# Mutating a minibinder against a bacterial amino-acid acetyltransferase

Target, a bacterial amino-acid acetyltransferase (possibly one domain of it): MRRARPEDLPAVLELLEQAALPRRGVEQHLGHFLLEFDGATLVGCAGLEVYGDAGLLRSVAVRPEYRSRGVAGRLVGALLEQARRQGLKSLSLLTTTAEGYFPRYGFARVAREQLPPALYASEEFRGACPEGAVALHLTLG

Starting minibinder: SAEENQALFKELLAEFKAYIKENPLSEEEYRKAAEAMVNAKGVQEALMYDYIVDKMLELAREEKRRR

The predicted pose of the binder on its target:
């Protein structure tokens, strides 16, 4: 597992496309993405967008043959640790699929209006995120 | 939508619970069956996939303890 480099962009975009996840904004925030490899093959990623002291978690993707093998959990756990090391005060995300997953880390459902306003600059809020997504929020200690 | 995904989650758990009662299998065989059922419903998002499979396997462990 390592941070993404500029040369990783094509592989990250391909993984997101295969997972039917938004690709808008990925290049601008690539330096805060974490990647997991099996040999030379990119098998999973998880992204973080940073806006002041607020983080937006996005782009958790794992190749089908690597699912239910702990890849997603390791990537999300490492992103949470990274957010704390960087001094972020909160993490948030929009999701239609993972509302049941994130309470294990202390995330709670909130109204979108309760999210840090700085996050509204994200492409995720400008229409990249699917209609009907719920907002989850975690205050970091 | 989040509502549609919650309904799909509940459907998968109910189907797997019925499957477990009719099919006494090993844990590995239950994992393969759970993954096949989730794949058949077209679940592609990794966190949703992992969460559902984990919950299905919890049901299998609970049923095994009752036997």
């Amino acid at each position: 597992m390592r941070r993404a480099r500029p040369e990783d962009l094509p592989a990250v975009l391909e993984l997101l496309e295969q997972a039917a996840l938004p690709r808008r904004g990925v290049e601008q925030h690539l330096g805060h993405f974490l990647l997991e490899f099996d040999g030379a093959t990119l098998v999973g990623c998880a992204g973080l967008e940073v806006y002041g002291d607020a983080g937006l978690l996005r782009s958790v993707a794992v190749r089908p043959e690597y699912r239910s093998r702990g890849v997603a959990g390791r990537l999300v756990g490492a992103l949470l640790e990274q957010a704390r090391r960087q001094g972020l005060k909160s993490l948030s995300l929009l999701t239609t699929t993972a509302e049941g997953y994130f309470p294990r880390y202390g995330f709670a459902r909130v109204a979108r209006e309760q999210l840090p306003p700085a996050l509204y600059a994200s492409e995720e809020f400008r229409g990249a995120c699917p209609e009907g997504a719920v907002a989850l929020h975690l205050t970091l200690g | 939508s989040a509502e549609e995904n919650q309904a799909l989650f509940k459907e998968l758990l109910a189907e797997f619970k019925a499957y477990i009662k009719e099919n006494p299998l090993s844990e590995e065989e239950y994992r393969k069956a759970a993954e096949a059922m989730v794949n058949a419903k077209g679940v592609q998002e990794a966190l949703m996939y992992d969460y559902i499979v984990d919950k299905m396997l919890e049901l299998a462990r609970e049923e095994k303890r009752r036997r």

The structures and binding effects described here, however plausible, are computed predictions and have not been measured.

## Round 1: A2H

Ala2, at the start of the binder's first helix, only grazes the target's Thr96, Glu99, Gly132 and Val134. With histidine there, the modelled interaction gets stronger, and this design becomes the template for further mutations.

His2 lies against Thr96, Glu99 and Val134 and hydrogen-bonds to Glu99. The ring probably helps by spanning a gap that a methyl group cannot, while offering the carboxylate a donor.

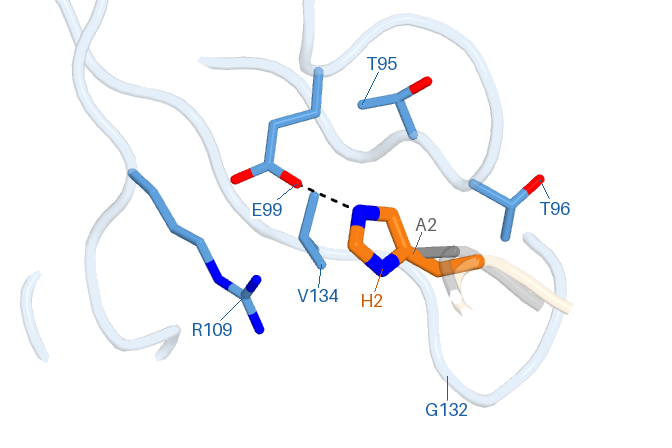
A2H near target Thr96, Glu99 and Val134, with the old side chain gray, the new one orange and target residues blue. These views use one predicted model apiece and draw its polar contacts as dashes; the text follows the consensus of the predictions, so the two can differ.

## Round 2: K55Q

Lys55, on the binder's third helix, has no lasting contact with the target. Glutamine leaves predicted binding about the same, so the template keeps lysine. Gln55 also fails to engage the target, which probably explains why removing the charge matters so little.

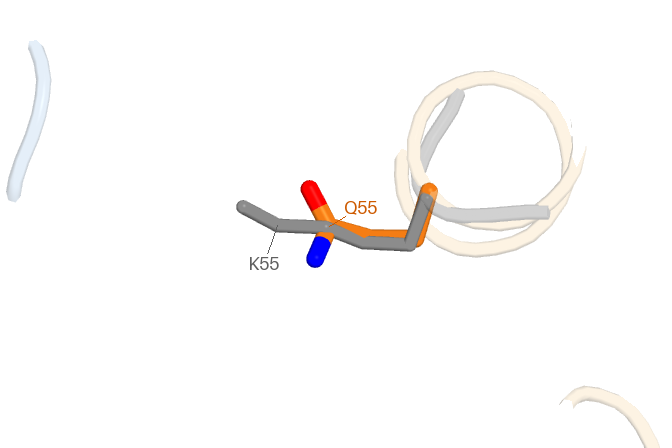
K55Q, with no target residue near enough to draw.

## Round 3: D50S

The binder's Asp50, also on helix 3, hydrogen-bonds to the backbone of target Ser68. Serine brings a predicted loss and is not kept.

Ser50 loses that bond and just brushes target Tyr101. Nearby, binder Arg31 lets go of Ser68 and binder Glu35 loses its salt bridge to target Arg69, although other hydrogen bonds form to target Arg67 and Ser68. The aspartate may hold this target loop in register with the binder.

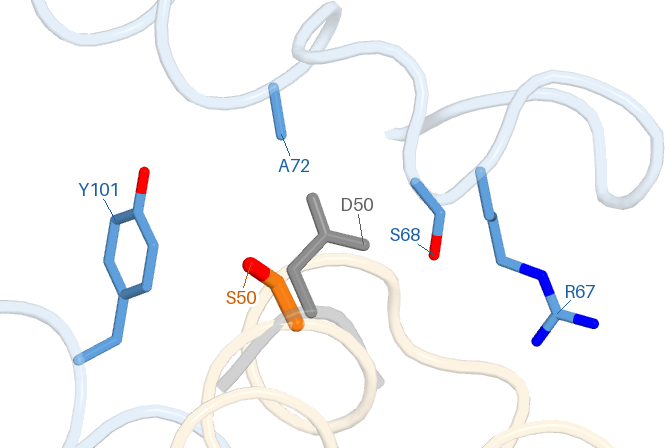
D50S with target Arg67, Ser68, Ala72 and Tyr101.

## Round 4: E35D

Glu35, on the binder's second helix, forms a salt bridge with target Arg69. Aspartate, with the same charge and one methylene fewer, is predicted to diminish binding, so glutamate stays.

Asp35 makes only glancing contact with target Ser68 and Arg69, and the bridge is gone. A new backbone hydrogen bond from binder Val43 to target Arg67 does not make up the difference. Glutamate's length seems to position the charge better.

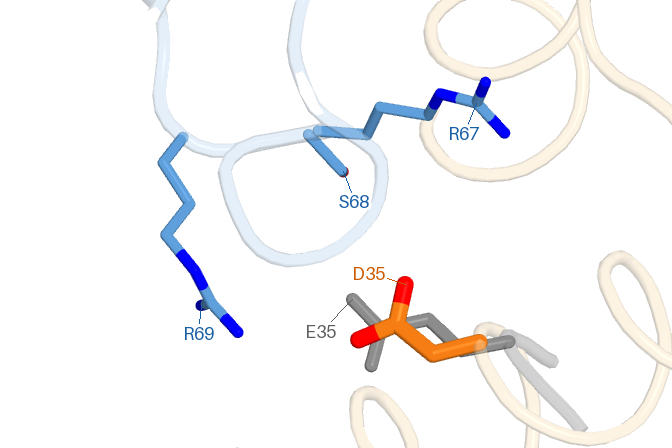
E35D beside target Arg67, Ser68 and Arg69.

## Round 5: R31T

One turn earlier on helix 2, binder Arg31 hydrogen-bonds to the backbone of target Ser68, while bringing its positive charge close to target Arg69. The modelled interaction gets weaker with threonine, and the template is unchanged.

Thr31 makes no persistent contact, and the neighbouring salt bridge from binder Glu35 disappears too. Any relief from charge repulsion is apparently outweighed when the side chain is too short to reach the loop.

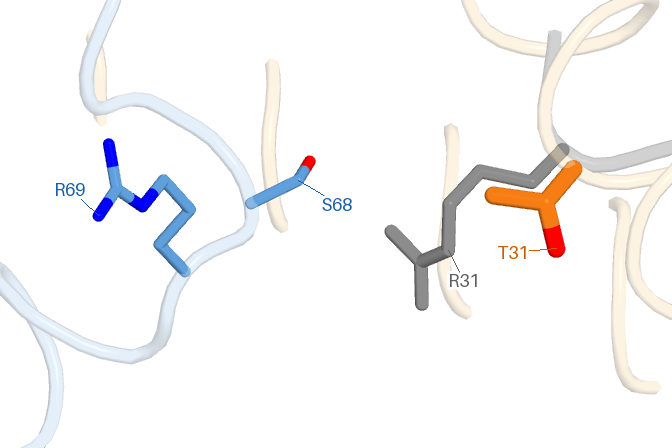
R31T with target Ser68 and Arg69.

## Round 6: H2M

Methionine replaces the binder's His2, which rests on target Thr96, Glu99 and Val134 and hydrogen-bonds to Glu99. The result is a predicted loss, so histidine remains.

Met2 retains only the packing against Val134. Bulk alone therefore seems insufficient here, since a flexible thioether can cover a valine but cannot donate a hydrogen bond to a glutamate.

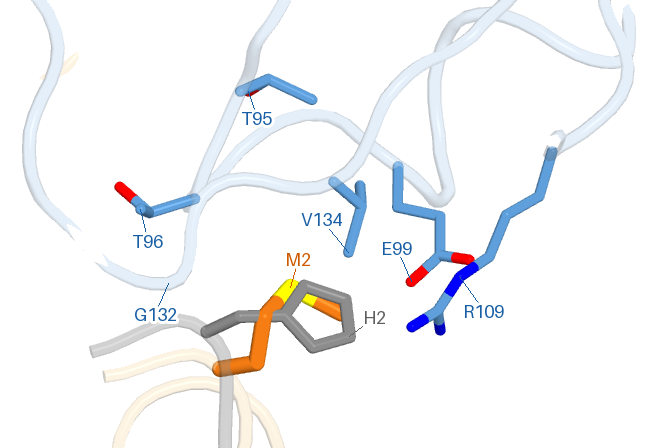
H2M among target Thr96, Glu99, Gly132 and Val134.

## Round 7: Y49R

Tyr49, on binder helix 3, leans against target Arg67. Changing it to arginine produces a large predicted loss, and the mutation is dropped.

The mutant cannot be placed reliably on the target, so there are no new contacts to interpret. One plausible reason for the loss is that an aromatic ring makes a good partner for a guanidinium group, whereas a second arginine would repel it.

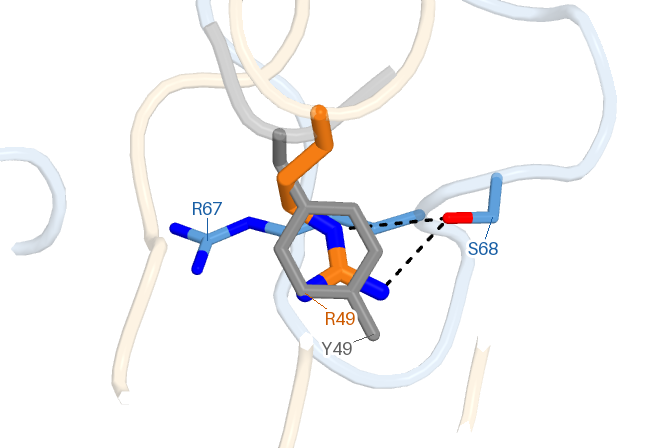
Y49R with target Arg67 and Ser68.

## Round 8: L47V

Leu47, early in binder helix 3, nestles into a hydrophobic patch formed by target Val60, Ala98, Tyr101 and Phe102. With valine the modelled interaction holds about level, and the template retains leucine.

Val47 touches the same residues. The patch appears to tolerate a somewhat smaller aliphatic side chain.

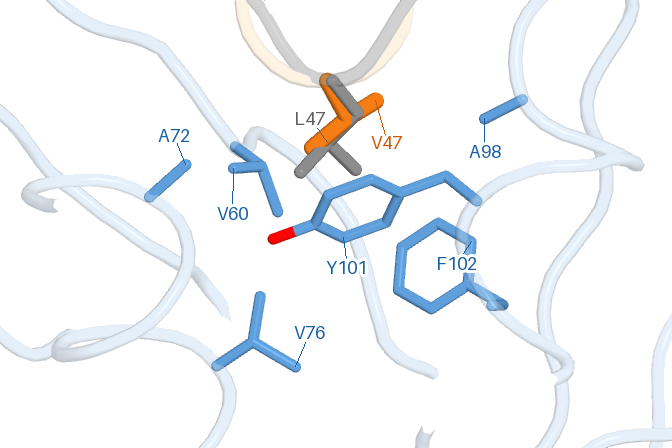
L47V with target Val60, Ala98, Tyr101 and Phe102.

## Round 9: R31H

Binder Arg31, hydrogen-bonded to the target's Ser68 backbone and close to its Arg69, now becomes histidine. This is predicted to boost binding, and R31H joins A2H in the template.

His31 hydrogen-bonds to Ser68 and, being mostly neutral, avoids the pairing of like charges. Binder Asn39 and the Val43 backbone also gain hydrogen bonds to target Arg67, while the binder's Gln44 backbone loses its own. Histidine probably eases the repulsion without giving up the loop as threonine does.

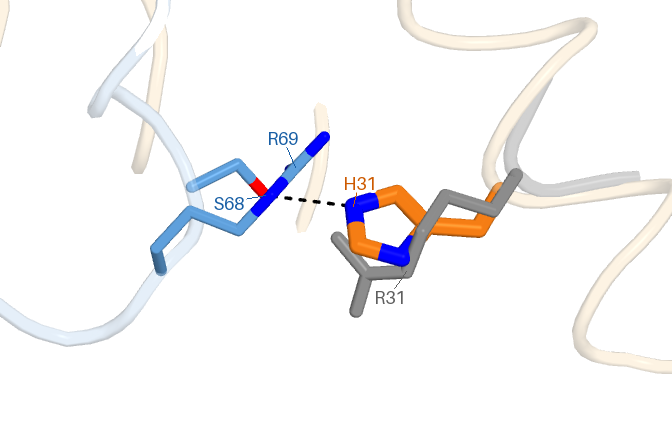
R31H beside target Ser68 and Arg69.

## Round 10: K55Q with His31 present

On the updated template, binder Lys55 still has no stable partner on the target. Glutamine again gives no clear predicted gain or loss and is not carried forward.

Gln55 stays out of the interface. The hydrogen bonding to target Arg67 shifts from binder Asn39 and Val43 back to Gln44, which suggests that these arrangements are roughly interchangeable.

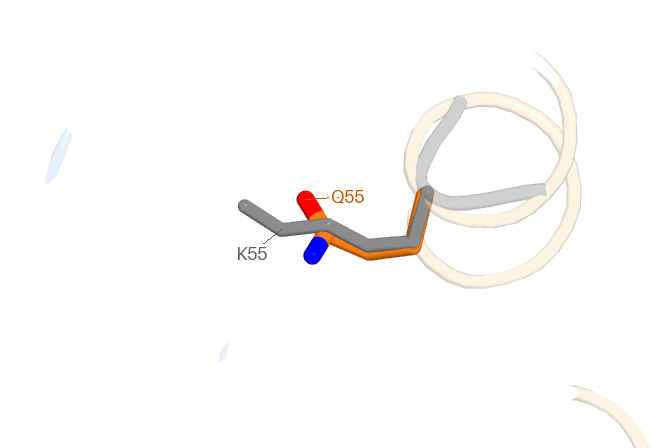
K55Q, with no target residue within drawing distance.

## Round 11: H31Q

The binder's His31, which hydrogen-bonds to target Ser68, is exchanged for glutamine. The modelled interaction weakens, so His31 stays.

Gln31 merely skims target Ser68 and Arg69, and binder Tyr49 loses its packing against Ser68. Being neutral and polar is evidently not enough. The side chain probably also needs a shape that delivers a hydrogen bond to Ser68.

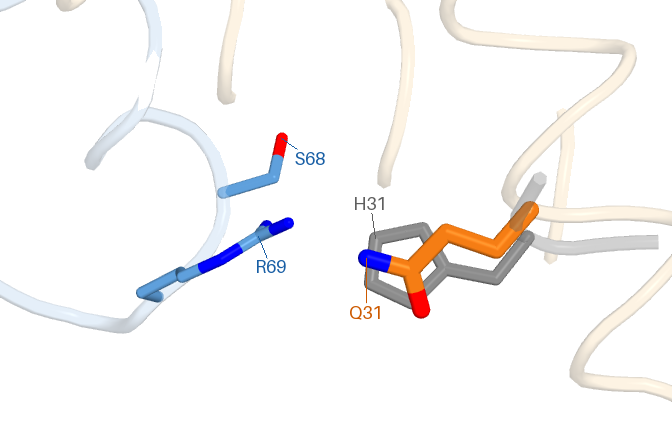
H31Q near target Ser68 and Arg69.

## Round 12: D50T

Threonine takes the place of binder Asp50, the hydrogen-bond partner of the target's Ser68 backbone. It is predicted to diminish binding sharply, and the template keeps aspartate.

Thr50 has only marginal contact with target Ala72 and Tyr101. The binder also loses His31's bond to Ser68, Glu35's bridge to Arg69 and His2's packing against Glu99. As with serine, a hydroxyl seems unable to replace the carboxylate, and threonine's branching, awkward in a helix, may add to the cost.

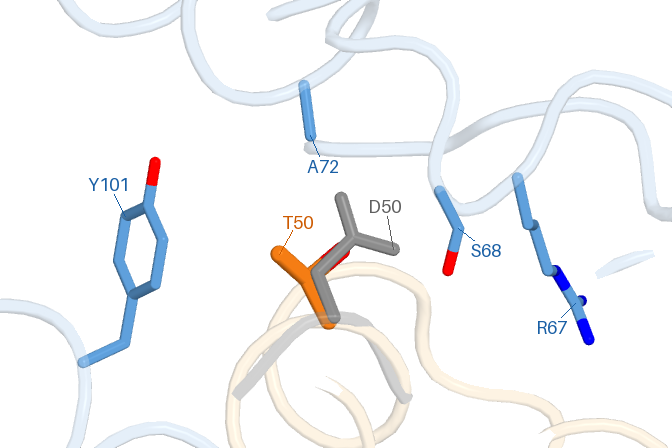
D50T among target Arg67, Ser68, Ala72 and Tyr101.

## Round 13: Q6N

Gln6, on binder helix 1, makes only slight contact with target Glu99. Shortening it to asparagine gives a predicted loss, and the change is discarded.

Asn6 has no regular contact with the target, and the hydrogen bonds around target Arg67 reshuffle. These small differences do not really explain the result, though asparagine's lower helix propensity could contribute.

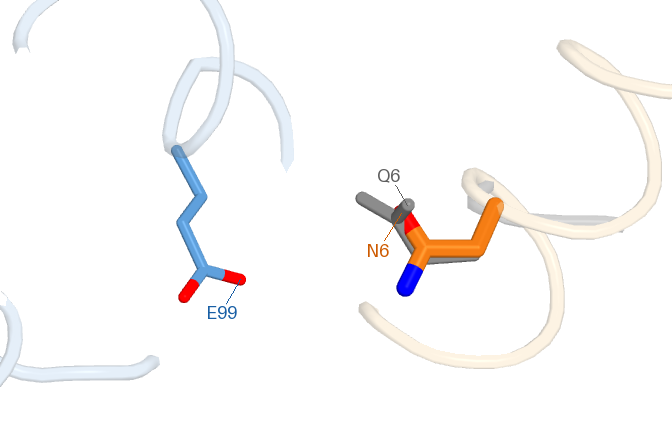
Q6N with target Glu99.

## Round 14: E45S

Glu45, in the binder loop leading into helix 3, rests against target Thr97 and hydrogen-bonds to it. Serine yields a predicted gain and enters the template alongside His2 and His31.

Ser45 keeps both interactions with Thr97. Elsewhere, the binder's Gln44 backbone takes over from Asn39 in bonding to target Arg67, and binder His2 loses its packing against target Glu99. The contacts offer no clear reason for the gain. Perhaps a small, neutral side chain makes the same bond at less cost in desolvation and flexibility.

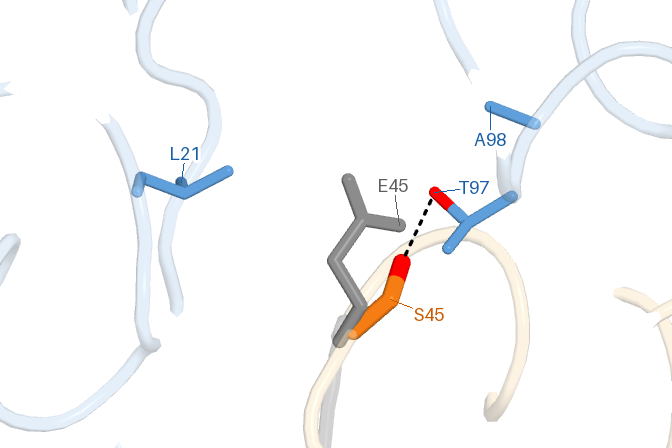
E45S near target Leu21, Thr97 and Ala98.

## Round 15: E35R

This mutation reverses the charge of binder Glu35, the salt-bridge partner of target Arg69. The modelled interaction gets weaker, leaving the template as it is.

Arg35 finds a hydrogen bond to the backbone of target Arg67, but puts a positive charge next to Arg69. Trading attraction for repulsion likely costs more than the new bond returns.

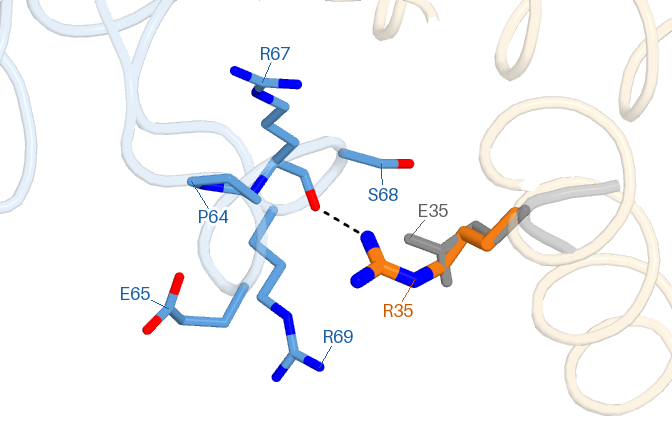
E35R with target Arg67, Ser68 and Arg69.

## Round 16: E35D with His31 and Ser45 present

Binder Glu35, still paired with target Arg69, is shortened to aspartate in this newer background. A predicted loss follows, and glutamate is retained.

This time Asp35 keeps the salt bridge and adds a hydrogen bond to target Ser68, against which binder Val53 now also settles. The contacts alone therefore do not account for the loss. Since aspartate falls short with or without the bridge, glutamate may simply reach Arg69 with a more comfortable geometry.

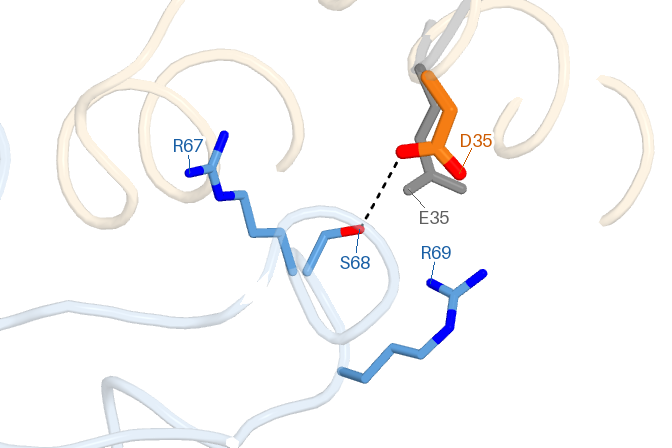
E35D next to target Arg67, Ser68 and Arg69.

## The design carrying A2H, R31H and E45S

The best design overall is the template from round 14. It shows a large predicted gain over the starting minibinder, and its interface is modelled with confidence.

Final sequence: SHEENQALFKELLAEFKAYIKENPLSEEEYHKAAEAMVNAKGVQSALMYDYIVDKMLELAREEKRRR

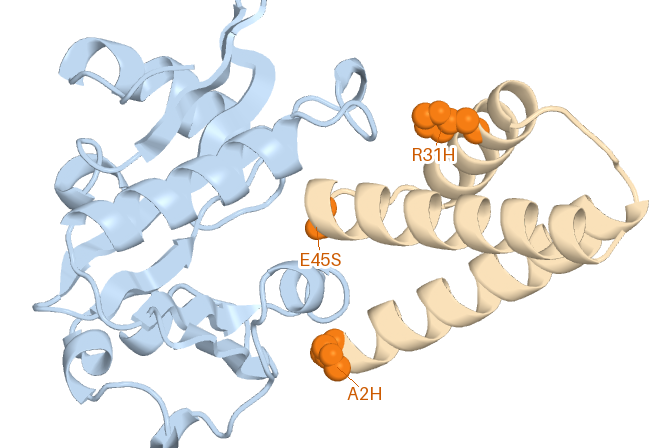
The whole final complex, with the target pale blue, the binder pale orange and the side chains changed by A2H, R31H and E45S as orange spheres.

## What this target wants from a binder

The predictions favor a binder whose third helix supplies a largely nonpolar core. Binder position 47 takes leucine or valine against target Val60, Ala98, Tyr101 and Phe102. Around it, binder Ala46 meets target Val62 and Arg67, binder Met48 meets target Thr97, and binder Tyr51 covers target Gly100 and Tyr101. Binder Asp54 adds a salt bridge to target Arg104. These surrounding positions are never varied, so their preferences remain open.

The target loop from Arg67 to Arg69 looks the most demanding. On the binder, the models favor tyrosine at 49 against Arg67, aspartate at 50 for the Ser68 backbone, histidine at 31 to bond with Ser68, and glutamate at 35 to pair with Arg69. The backbone of binder Val43 and Gln44 also holds Arg67.

Along the target loop from Thr96 to Glu99, the predictions prefer histidine at binder position 2, where it both packs and hydrogen-bonds, and a small serine at 45 beside Thr97. Binder Asn5 bonds to the Thr96 backbone, and glutamine does better than asparagine next door at 6.

The changes expected to cost most are arginine at 49 and threonine at 50. More generally, the predictions argue against placing positive charge near the target's Arg67 and Arg69, and against side chains at 31, 35 or 50 that cannot comfortably reach that loop.